A tyrosine on one helix of GlvR, an HTH-type transcriptional regulator from Thomasclavelia ramosa, offers a broad aromatic face to CDR-H3 of the antibody Fv reviewed here. Structures and binding effects all come from computation, not experiment.

Target: MLINQLDDEIIKNLSQSELYILHYVYDHPDEVIDMSIQELAKAVAFSSATILRFCKKLNFSGFAEFKFALKQQNKEIANLKKPISSMDSITSLYDDID

Starting Fv: VH: QVQLQQSGAELAKPGASVNLSCKASGYDFLNYSMHWVKQRPGQGLEWIGYIKALFDETSYNQQFKDKATLTADKSSSTAYMQLSRLTYEDSSVYYCARGSLFPLLFSNGMDVWGTGTTVTVSS VL: DVLMTQIPLSLPVSLGDQASISCRSSQNLLSSNGNNLLEWYLQKPGQSPKLLIYKASNRASGVPDRFSGSGSGTDFTLKISRVEAEDLGVYYCFQTLHIPLTFGSGTKLEIK

The two are predicted to dock like this:
């Protein structure tokens, strides 16, 4: 399952802590794929147990499956952003290049 | 039921500042972003920025970075926009509108709008 | 900034006509989750804008099915199958993929 299969009903069911985790992932998708669960827990200031609950609410079995889904999504984003013929095309995940 | 109540009309002199408010009711303020949009008389719409109150996160149109300051009070479910160093070009209607926290994942658009606050800058 | 070009700028119609409004973006609006982050708004005279369409083709709650959105990437169209008097006003497209978020210049739908 890819992270891009999430819908608005999932947002309504997340706790505020889980919304903070999602916010961090949303802003740092390439960094998170290289983190352990302990590193992510430290980065968001929540427990590893909270991160596991977040992953399970998103219908993943755990953090490893969540990271695999995120890694697959990042590959698909990279493919969609391949320049057509213009060298002026600017591509980035979630428009985070200023 | 779901409503955004905006503060009343403002009359100000050039160089002054005004504070506009947008009070949310009927939904969980922290689960949404709040956008601000400018419309000059007879003109189109301009996006100013948004605030995500839960995260204390703002994003601005660079055009408005030195003009507008977005804040929120979580306890009163109220978003604020301060407009500083007013000029005649700031005379407009200003709208607040709620949006998604994660628009790249879950975009439902700006589905609820305030009625607008008219700001008139006149000497 | 992403430029949003709307055509036409003014669209005179008779009641019951089909209307078609074009919106072209200077950049691709397809997001990482396969959604085109393009919205349509109607602003009736003296009123706030109201959401009609989100993600290029999804009608907002309460929007009649005579409104339909289509398109992908950089080219988008709003169609009204049978124009009614309540449909008059200015239509704006709006992109939400790239900061700053940007509106089109507007298309005024008016009766002949």
């Amino acid at each position: 399952m890819l992270i891009n299969q999430l819908d608005d009903e999932i947002i309504k069911n997340l706790s505020q802590s889980e919304l903070y985790i999602l916010h961090y992932v949303y802003d740092h998708p390439d960094e998170v794929i290289d983190m352990s669960i302990q590193e992510l827990a430290k980065a968001v200031a929540f427990s590893s147990a909270t991160i596991l609950r977040f992953c399970k609410k998103l219908n993943f079995s755990g953090f490893a499956e969540f990271k695999f889904a995120l890694k697959q999504q990042n590959k698909e984003i990279a493919n969609l952003k391949k320049p057509i013929s213009s060298m002026d095309s600017i591509t980035s995940l979630y428009d985070d290049i200023d | 039921q779901v409503q955004l109540q905006q503060s009343g009309a403002e009359l100000a002199k050039p160089g002054a500042s005004v504070n506009l408010s947008c009070k949310a009711s009927g939904y969980d303020f922290l689960n949404y972003s709040m956008h601000w949009v400018k419309q000059r008389p007879g003109q189109g719409l301009e996006w100013i920025g948004y605030i995500k109150a839960l995260f204390d996160e703002t994003s601005y149109n660079q055009q408005f970075k030195d003009k507008a300051t977005l804040t929120a009070d979580k306890s009163s479910s109220t978003a604020y926009m301060q407009l500083s160093r007013l000029t005649y070009e700031d005379s407009s209607v200003y709208y607040c509108a709620r949006g998604s926290l994660f628009p790249l994942l879950f975009s439902n658009g700006m589905d609820v709008w305030g009625t607008g606050t008219t700001v008139t800058v006149s000497s | 900034d992403v430029l949003m070009t709307q055509i036409p700028l003014s669209l005179p119609v008779s009641l019951g006509d089909q209307a078609s409004i074009s919106c072209r973006s200077s950049q691709n609006l397809l997001s990482s989750n396969g959604n085109n982050l393009l919205e349509w708004y109607l602003q009736k005279p003296g009123q706030s804008p109201k959401l009609l369409i989100y993600k290029a083709s999804n009608r907002a709650s309460g929007v009649p099915d005579r409104f339909s959105g289509s398109g992908s990437g950089t080219d988008f169209t709003l169609k009204i199958s049978r124009v009614e008097a309540e449909d008059l006003g200015v239509y704006y497209c709006f992109q939400t993929l790239h900061i700053p978020l940007t509106f089109g210049s507007g298309t005024k739908l008016e009766i002949k």

HC and LC mark the binder's heavy and light chains, each numbered sequentially; unprefixed residues are the target's. The parent is the best design so far.

## HC Leu101→Trp

HC Leu101, in CDR-H3, only grazes Leu19. Against the parent, the mutant is predicted to be far worse. It yields no reliable complex, perhaps because the indole is too bulky here.

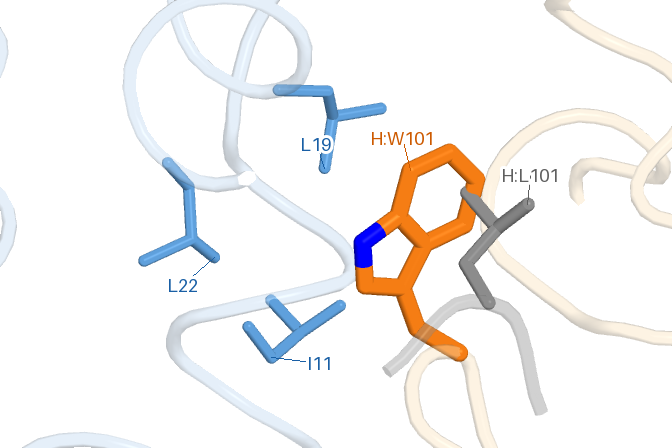
HC Leu101→Trp beside Ile11, Leu19 and Leu22, with the old side chain gray, the new orange and target residues blue. The close-ups each come from a single predicted structure, whose polar contacts are dashed; the text counts only contacts that most of the models share.

## HC Asn108→Arg

HC Asn108, in CDR-H3, hydrogen-bonds to Asp8. With this mutation, predicted affinity rises. The arginine lies against Asp8 and forms a salt bridge, so complementary charge is the likely gain. This mutant becomes the parent.

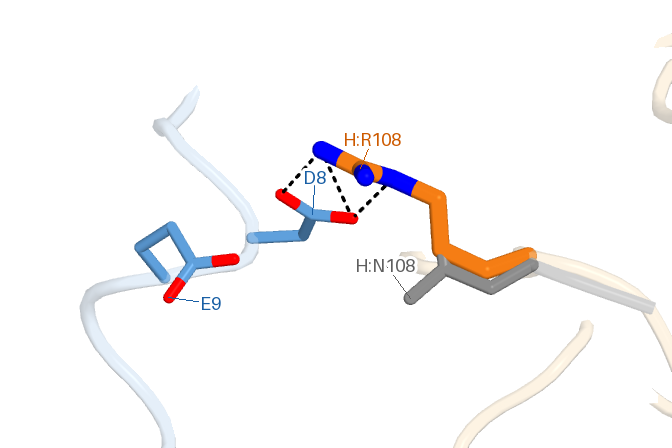
HC Asn108→Arg with Asp8 and Glu9.

## HC Glu57→Lys

HC Glu57, in CDR-H2, hydrogen-bonds to His23 but sits near the like-charged Asp27. Modelled affinity drops steeply, and the mutant finds no convincing fit. The His23 bond may be worth more than relief from the repulsion.

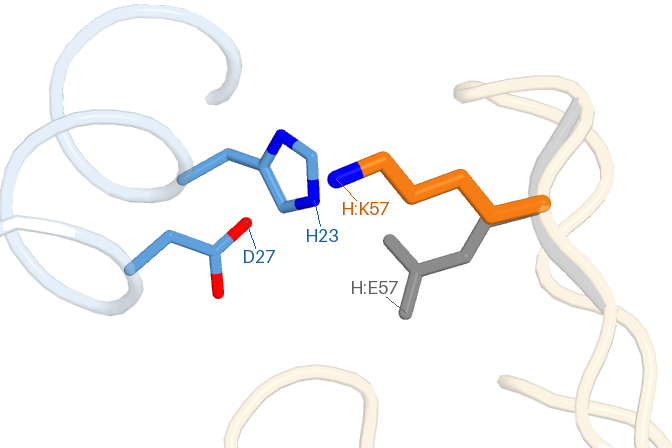
HC Glu57→Lys laid onto the parent's pose, with His23 and Asp27.

## HC Asn31→Ser/Ser33→Gly/Arg108→Asp, LC Leu37→Lys

HC Arg108 pairs with Asp8, HC Asn31 brushes Leu19, and the other two make no lasting contact. With these mutations in place, the binder is predicted to fall far short of the parent. Its placement is uncertain. An acid facing Asp8 is a plausible culprit, though untested alone.

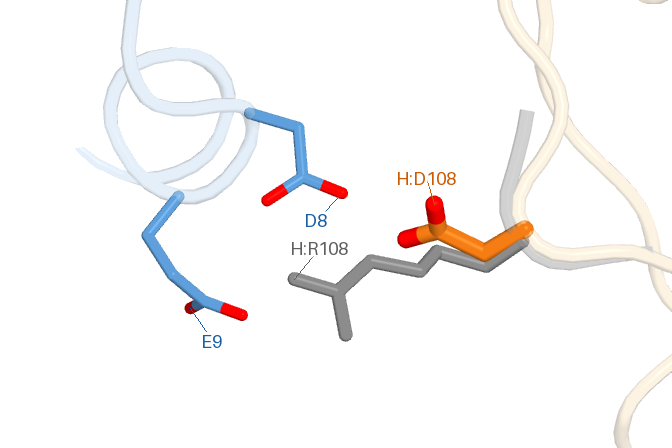
HC Arg108→Asp laid onto the parent's pose, with Asp8 and Glu9.

## HC Asn31→Arg

HC Asn31, in CDR-H1, just reaches Leu19. The mutant is computed to be better than the parent. Arginine rests on Leu19 and hydrogen-bonds to the backbone of Ile11 and Leu14. Its length probably lets it reach carbonyls exposed where a helix gives way to a loop. The mutation is carried forward.

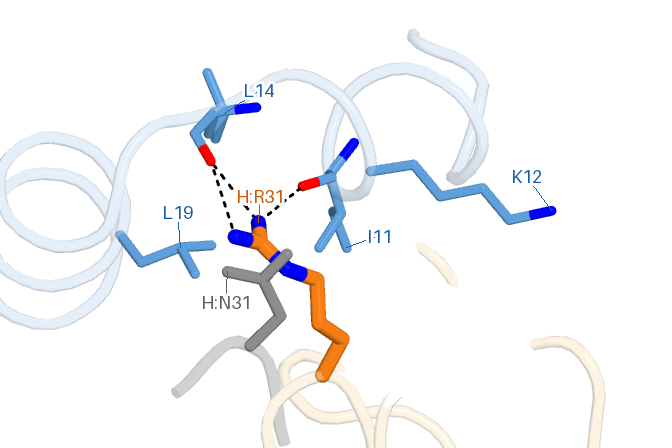
HC Asn31→Arg with Ile11, Lys12, Leu14 and Leu19.

## HC Pro103→Val

HC Pro103, in CDR-H3, skims Tyr26. With valine here, affinity is expected to decrease. The valine makes no stable contact and the binder shifts. HC Leu101 and HC Phe102 settle against Leu19, and HC Arg31 bonds to the Lys12 backbone, but HC Phe102 and HC Leu104 lose Tyr26. Proline probably shapes the loop for that tyrosine.

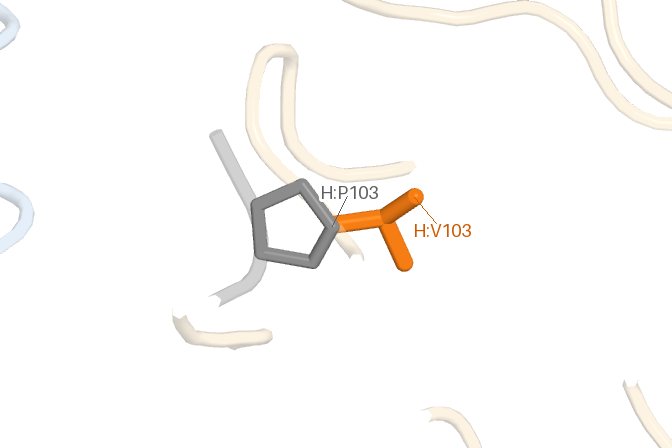
HC Pro103→Val, with the parent laid onto the new pose and no target residue close enough to draw.

## HC Arg31→Asn/Ser33→Gly/Arg108→Asn, LC Ser31→Gly

The arginines hold Asp8 and the backbone of Ile11 and Leu14. HC Ser33 makes no regular contact, and LC Ser31 grazes Ile77 and Lys81. Predicted affinity is sharply down, with no dependable complex. Both earlier gains are undone, and the glycines may also loosen their loops.

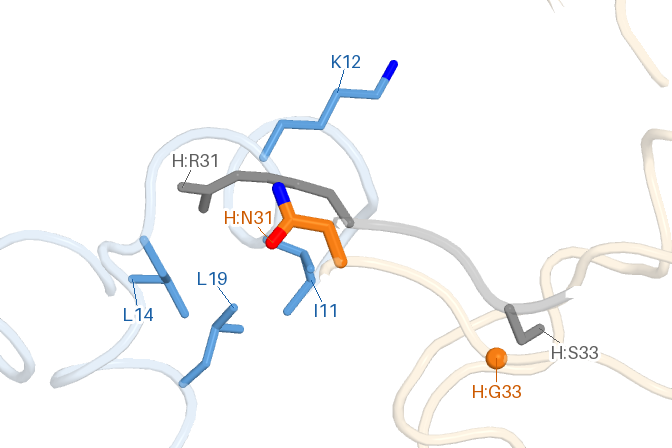
HC Arg31→Asn/Ser33→Gly with Ile11, Lys12, Leu14 and Leu19.

## HC Phe106→Pro

HC Phe106, in CDR-H3, covers Leu6, Asp7, Asp8 and Ile11. With proline in place, the binder underperforms the parent in the model. Proline touches the same residues, but the binder moves. HC Leu105 gains Leu6, while HC Phe102 loses Ile11, LC Leu30 loses Leu80, and LC Asn33 loses its bond to the Asn4 backbone. The constrained backbone may force that rearrangement.

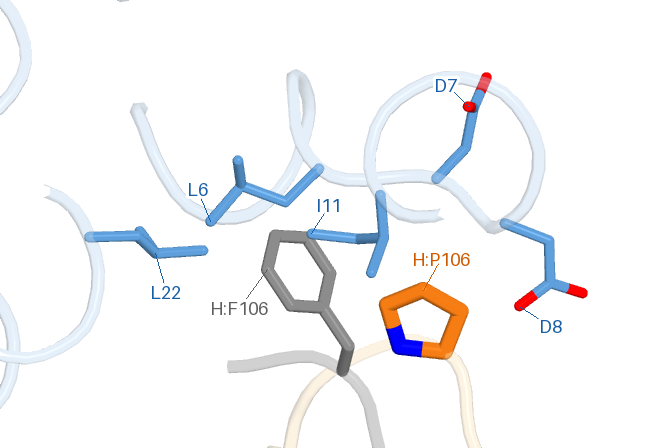
HC Phe106→Pro with Leu6, Asp7, Asp8, Ile11 and Leu22.

## HC Leu104→Lys

HC Leu104, in CDR-H3, leans on Tyr26 and makes a backbone hydrogen bond with it. Mutant and parent are predicted to be about equivalent. Lysine keeps both interactions, its aliphatic stem presumably standing in for leucine, though LC Asn33 loses a bond to Gln73. The parent stays.

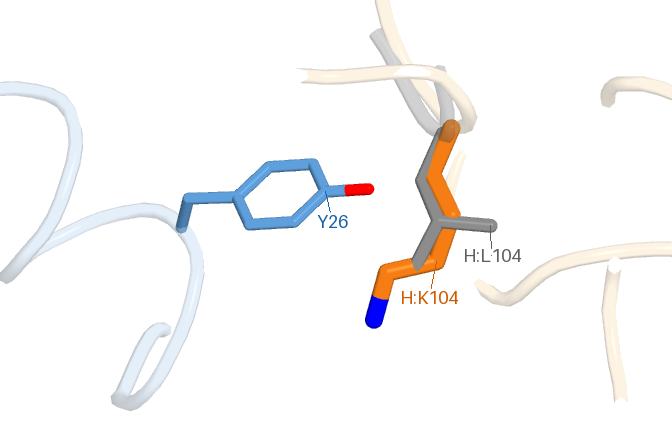
HC Leu104→Lys with Tyr26.

## HC Tyr32→Trp/Phe102→Leu, LC Asn28→Thr/Ser32→Asp

HC Phe102 nestles among Ile11, Leu22, His23 and Tyr26, and LC Ser32 meets Ile77. HC Tyr32 brushes Lys12; LC Asn28 has no consistent partner. With this set, affinity will probably fall a long way. No trustworthy complex emerges. Losing the central phenyl ring may matter, but the effects cannot be separated.

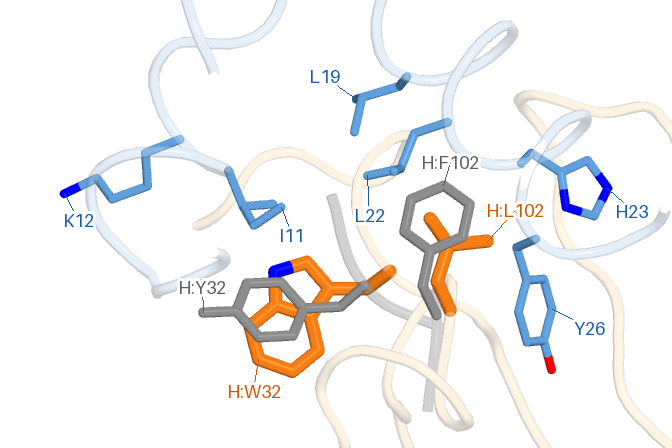
HC Phe102→Leu/Tyr32→Trp with Ile11, Lys12, Leu19, Leu22, His23 and Tyr26.

## HC Leu104→Lys/Phe106→His, LC Ser31→Tyr/Asn33→Arg

HC Leu104 holds Tyr26, and HC Phe106 covers Leu6 to Asp8 and Ile11. In CDR-L1, LC Ser31 grazes Ile77 and Lys81, while LC Asn33 bonds to Gln73 and the Asn4 backbone. Computed affinity is sharply up, and all four mutations enter the parent.

HC Lys104 keeps Tyr26. HC His106 retains Leu6, Asp7 and Ile11 and hydrogen-bonds to Asp8, LC Tyr31 lies on Ile77, and LC Arg33 bonds to the Gln5 backbone. As the binder shifts, HC Leu105 meets Asn4 and Leu6, bonding backbone to backbone with the latter. HC Phe102 loses Ile11, and HC Arg108 loses its packing against Asp8 but keeps the salt bridge. A closer grip on the target's N-terminal loop may explain the gain, though no single mutation can claim it.

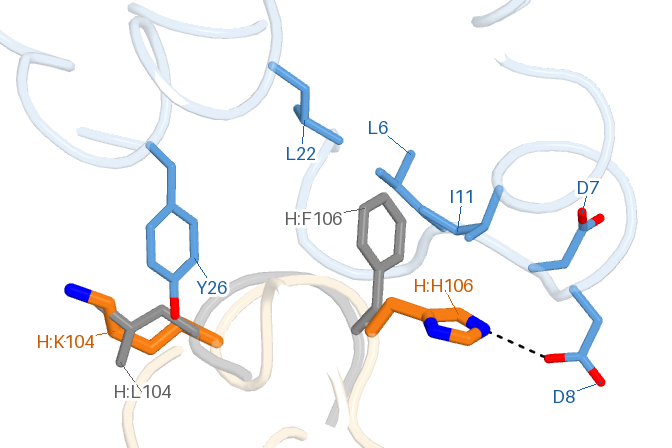
HC Phe106→His/Leu104→Lys with Leu6, Asp7, Asp8, Ile11, Leu22 and Tyr26.

## HC Phe102→Ile

HC Phe102 now sits against Leu22, His23 and Tyr26. With isoleucine in place, the binder is predicted to trail the parent badly. Those contacts persist, but HC Lys104 loses its bond to Tyr26, and HC Leu105 loses Asn4 and its backbone bond to Leu6. The flat ring probably seats the loop in a way a smaller, branched chain cannot.

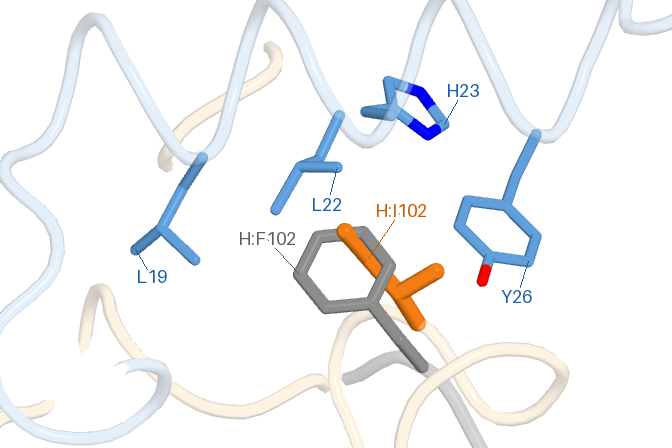
HC Phe102→Ile with Leu19, Leu22, His23 and Tyr26.

## HC Phe55→Tyr/Glu57→Arg/Arg108→Glu, LC Asn35→Phe

HC Phe55, in CDR-H2, covers Leu19, Tyr20 and His23. HC Glu57 bonds to His23, HC Arg108 pairs with Asp8, and LC Asn35 skims Asn4. The mutant is computed to be far worse than the parent and cannot be placed with confidence. Either charge reversal could contribute, as both echo earlier losses.

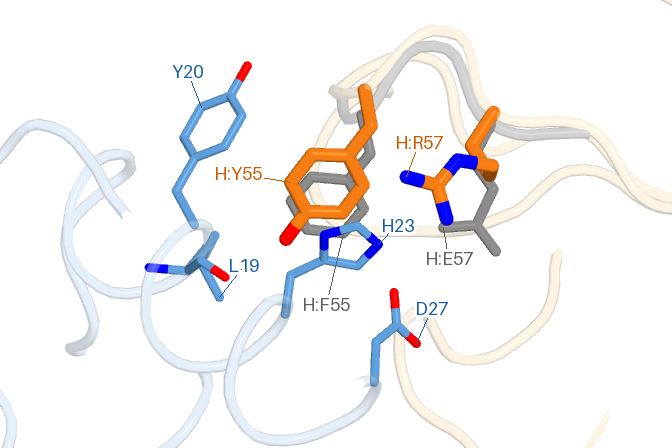
HC Phe55→Tyr/Glu57→Arg laid onto the parent's pose, with Leu19, Tyr20, His23 and Asp27.

## HC Lys52→Arg/Phe55→Arg, LC Leu30→Phe/Ser32→Glu

HC Lys52 grazes Tyr26, and HC Phe55 covers Leu19, Tyr20 and His23. LC Leu30 touches Leu80, and LC Ser32 now bonds to Asn4. With these changes, affinity is expected to drop heavily. No credible complex forms in the model. Putting a charge on the largely hydrophobic patch around Leu19 is one possible cause.

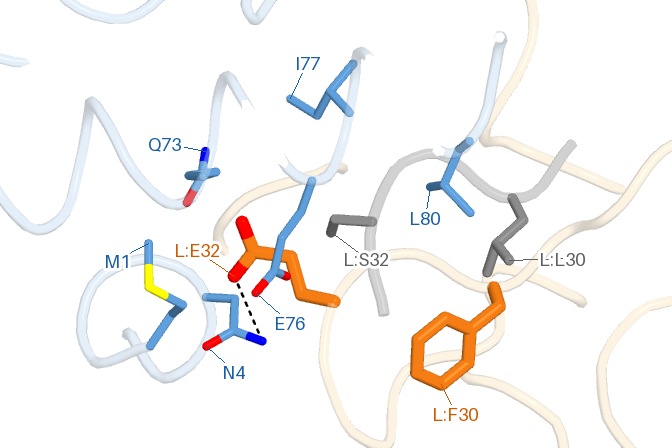
LC Ser32→Glu/Leu30→Phe with Met1, Asn4, Gln73, Glu76, Ile77 and Leu80.

## HC Phe102→Leu/His106→Phe, LC Ser32→Tyr/Arg33→Asn

HC Phe102 contacts Leu22, His23 and Tyr26; the other three bond to Asp8, Asn4 and Gln5, respectively. Modelled affinity is far down. All those hydrogen bonds go, and HC Leu102 misses Tyr26. LC Tyr32 meets Ile77 and Lys81, and LC Asn33 meets Ile3. The binder shifts, bringing HC Leu30 to Gln16 but taking HC Leu54 off Tyr20 and HC Phe55 off Leu19. The new packing apparently cannot cover such widespread losses.

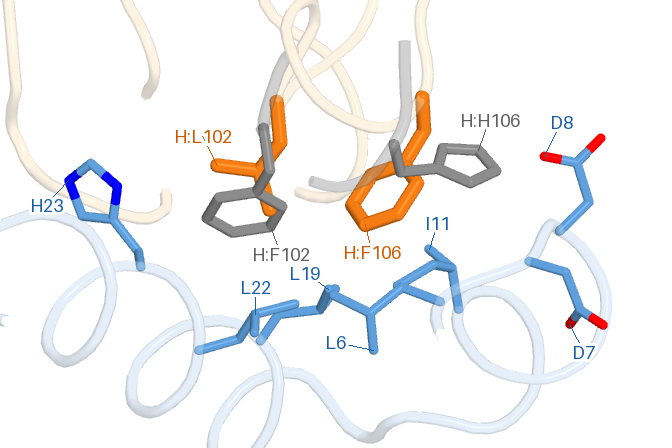
HC His106→Phe/Phe102→Leu with Leu6, Asp7, Asp8, Ile11, Leu19, Leu22 and His23.

## HC Phe55→Tyr/Pro103→Ala, LC Tyr31→Asp/Arg33→Tyr

HC Phe55 covers Leu19, Tyr20 and His23, and HC Pro103 skims Tyr26. LC Tyr31 lies on Ile77, and LC Arg33 bonds to Gln5. So mutated, the binder is predicted to lag far behind the parent. Its position is unresolved. Losing the proline or setting an acid beside Ile77 could each play a part.

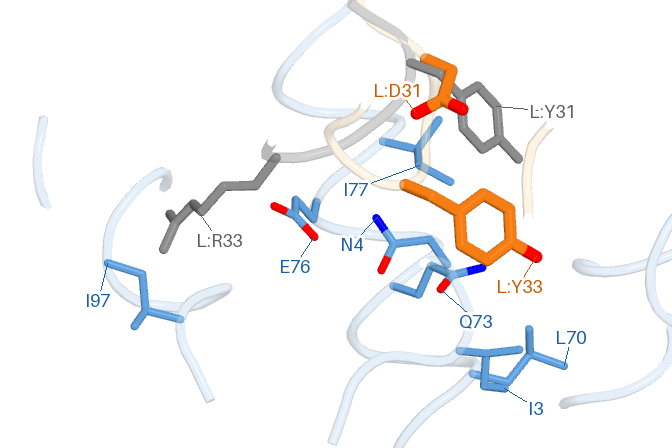
LC Arg33→Tyr/Tyr31→Asp laid onto the parent's pose, with Ile3, Asn4, Leu70, Gln73, Glu76, Ile77 and Ile97.

## HC Lys104→Leu/Arg108→Ser, LC Tyr31→Ser/Arg33→Asn

These residues engage Tyr26, Asp8, Ile77 and Gln5, respectively. Against the parent, the mutant is predicted to be far worse. HC Leu104 keeps Tyr26 and LC Asn33 touches Asn4, but neither serine holds a contact. The binder moves, losing the bonds from HC Leu105 to Leu6 and LC Ser32 to Asn4, along with Leu80. Since leucine and lysine were interchangeable at HC 104 earlier, the other mutations probably carry the loss.

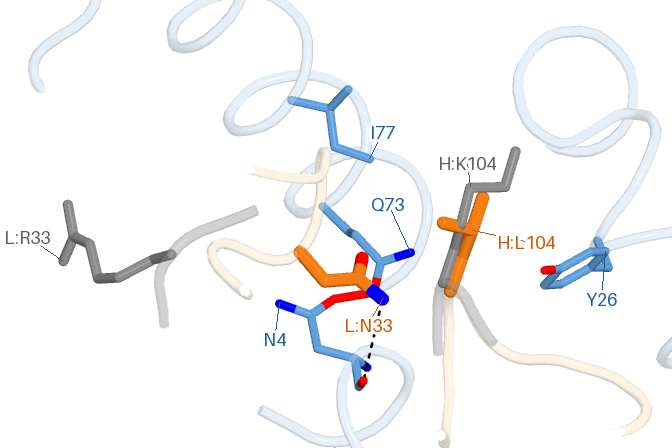
LC Arg33→Asn/HC Lys104→Leu, with the parent laid onto the new pose, beside Asn4, Tyr26, Gln73 and Ile77.

## What the target wants

The best design carries HC Asn31→Arg/Leu104→Lys/Phe106→His/Asn108→Arg and LC Ser31→Tyr/Asn33→Arg. It is predicted to bind far better than the start, through a confidently modelled interface.

Final Fv: VH: QVQLQQSGAELAKPGASVNLSCKASGYDFLRYSMHWVKQRPGQGLEWIGYIKALFDETSYNQQFKDKATLTADKSSSTAYMQLSRLTYEDSSVYYCARGSLFPKLHSRGMDVWGTGTTVTVSS VL: DVLMTQIPLSLPVSLGDQASISCRSSQNLLYSRGNNLLEWYLQKPGQSPKLLIYKASNRASGVPDRFSGSGSGTDFTLKISRVEAEDLGVYYCFQTLHIPLTFGSGTKLEIK

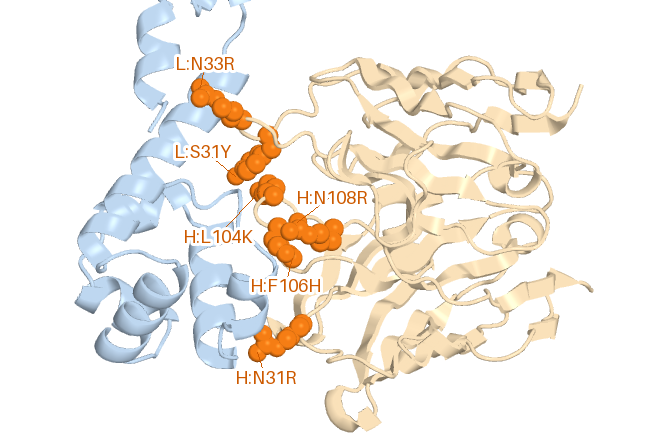
The final complex, with the target pale blue, the binder pale orange and side chains that differ from the start as orange spheres.

The predictions favor a hydrophobic core along the helix from Leu19 to Tyr26, with phenylalanine at HC 102 and proline at HC 103; HC 104 accepts leucine or lysine. HC Leu54, HC Phe55 and HC Leu105 complete this core, though none is mutated alone. Around it, they favor arginine at HC 108 for Asp8, arginine at HC 31 for the Ile11 and Leu14 backbone, and glutamate at HC 57 for His23. HC His106 at Asp8, LC Tyr31 at Ile77 and LC Arg33 at Gln5 are supported only as a group.

The predictions argue against tryptophan at HC 101, a smaller aliphatic residue at HC 102, proline at HC 106 and lysine at HC 57, despite nearby Asp27. Acids at HC 108 also look unfavorable, though they appear only in combinations.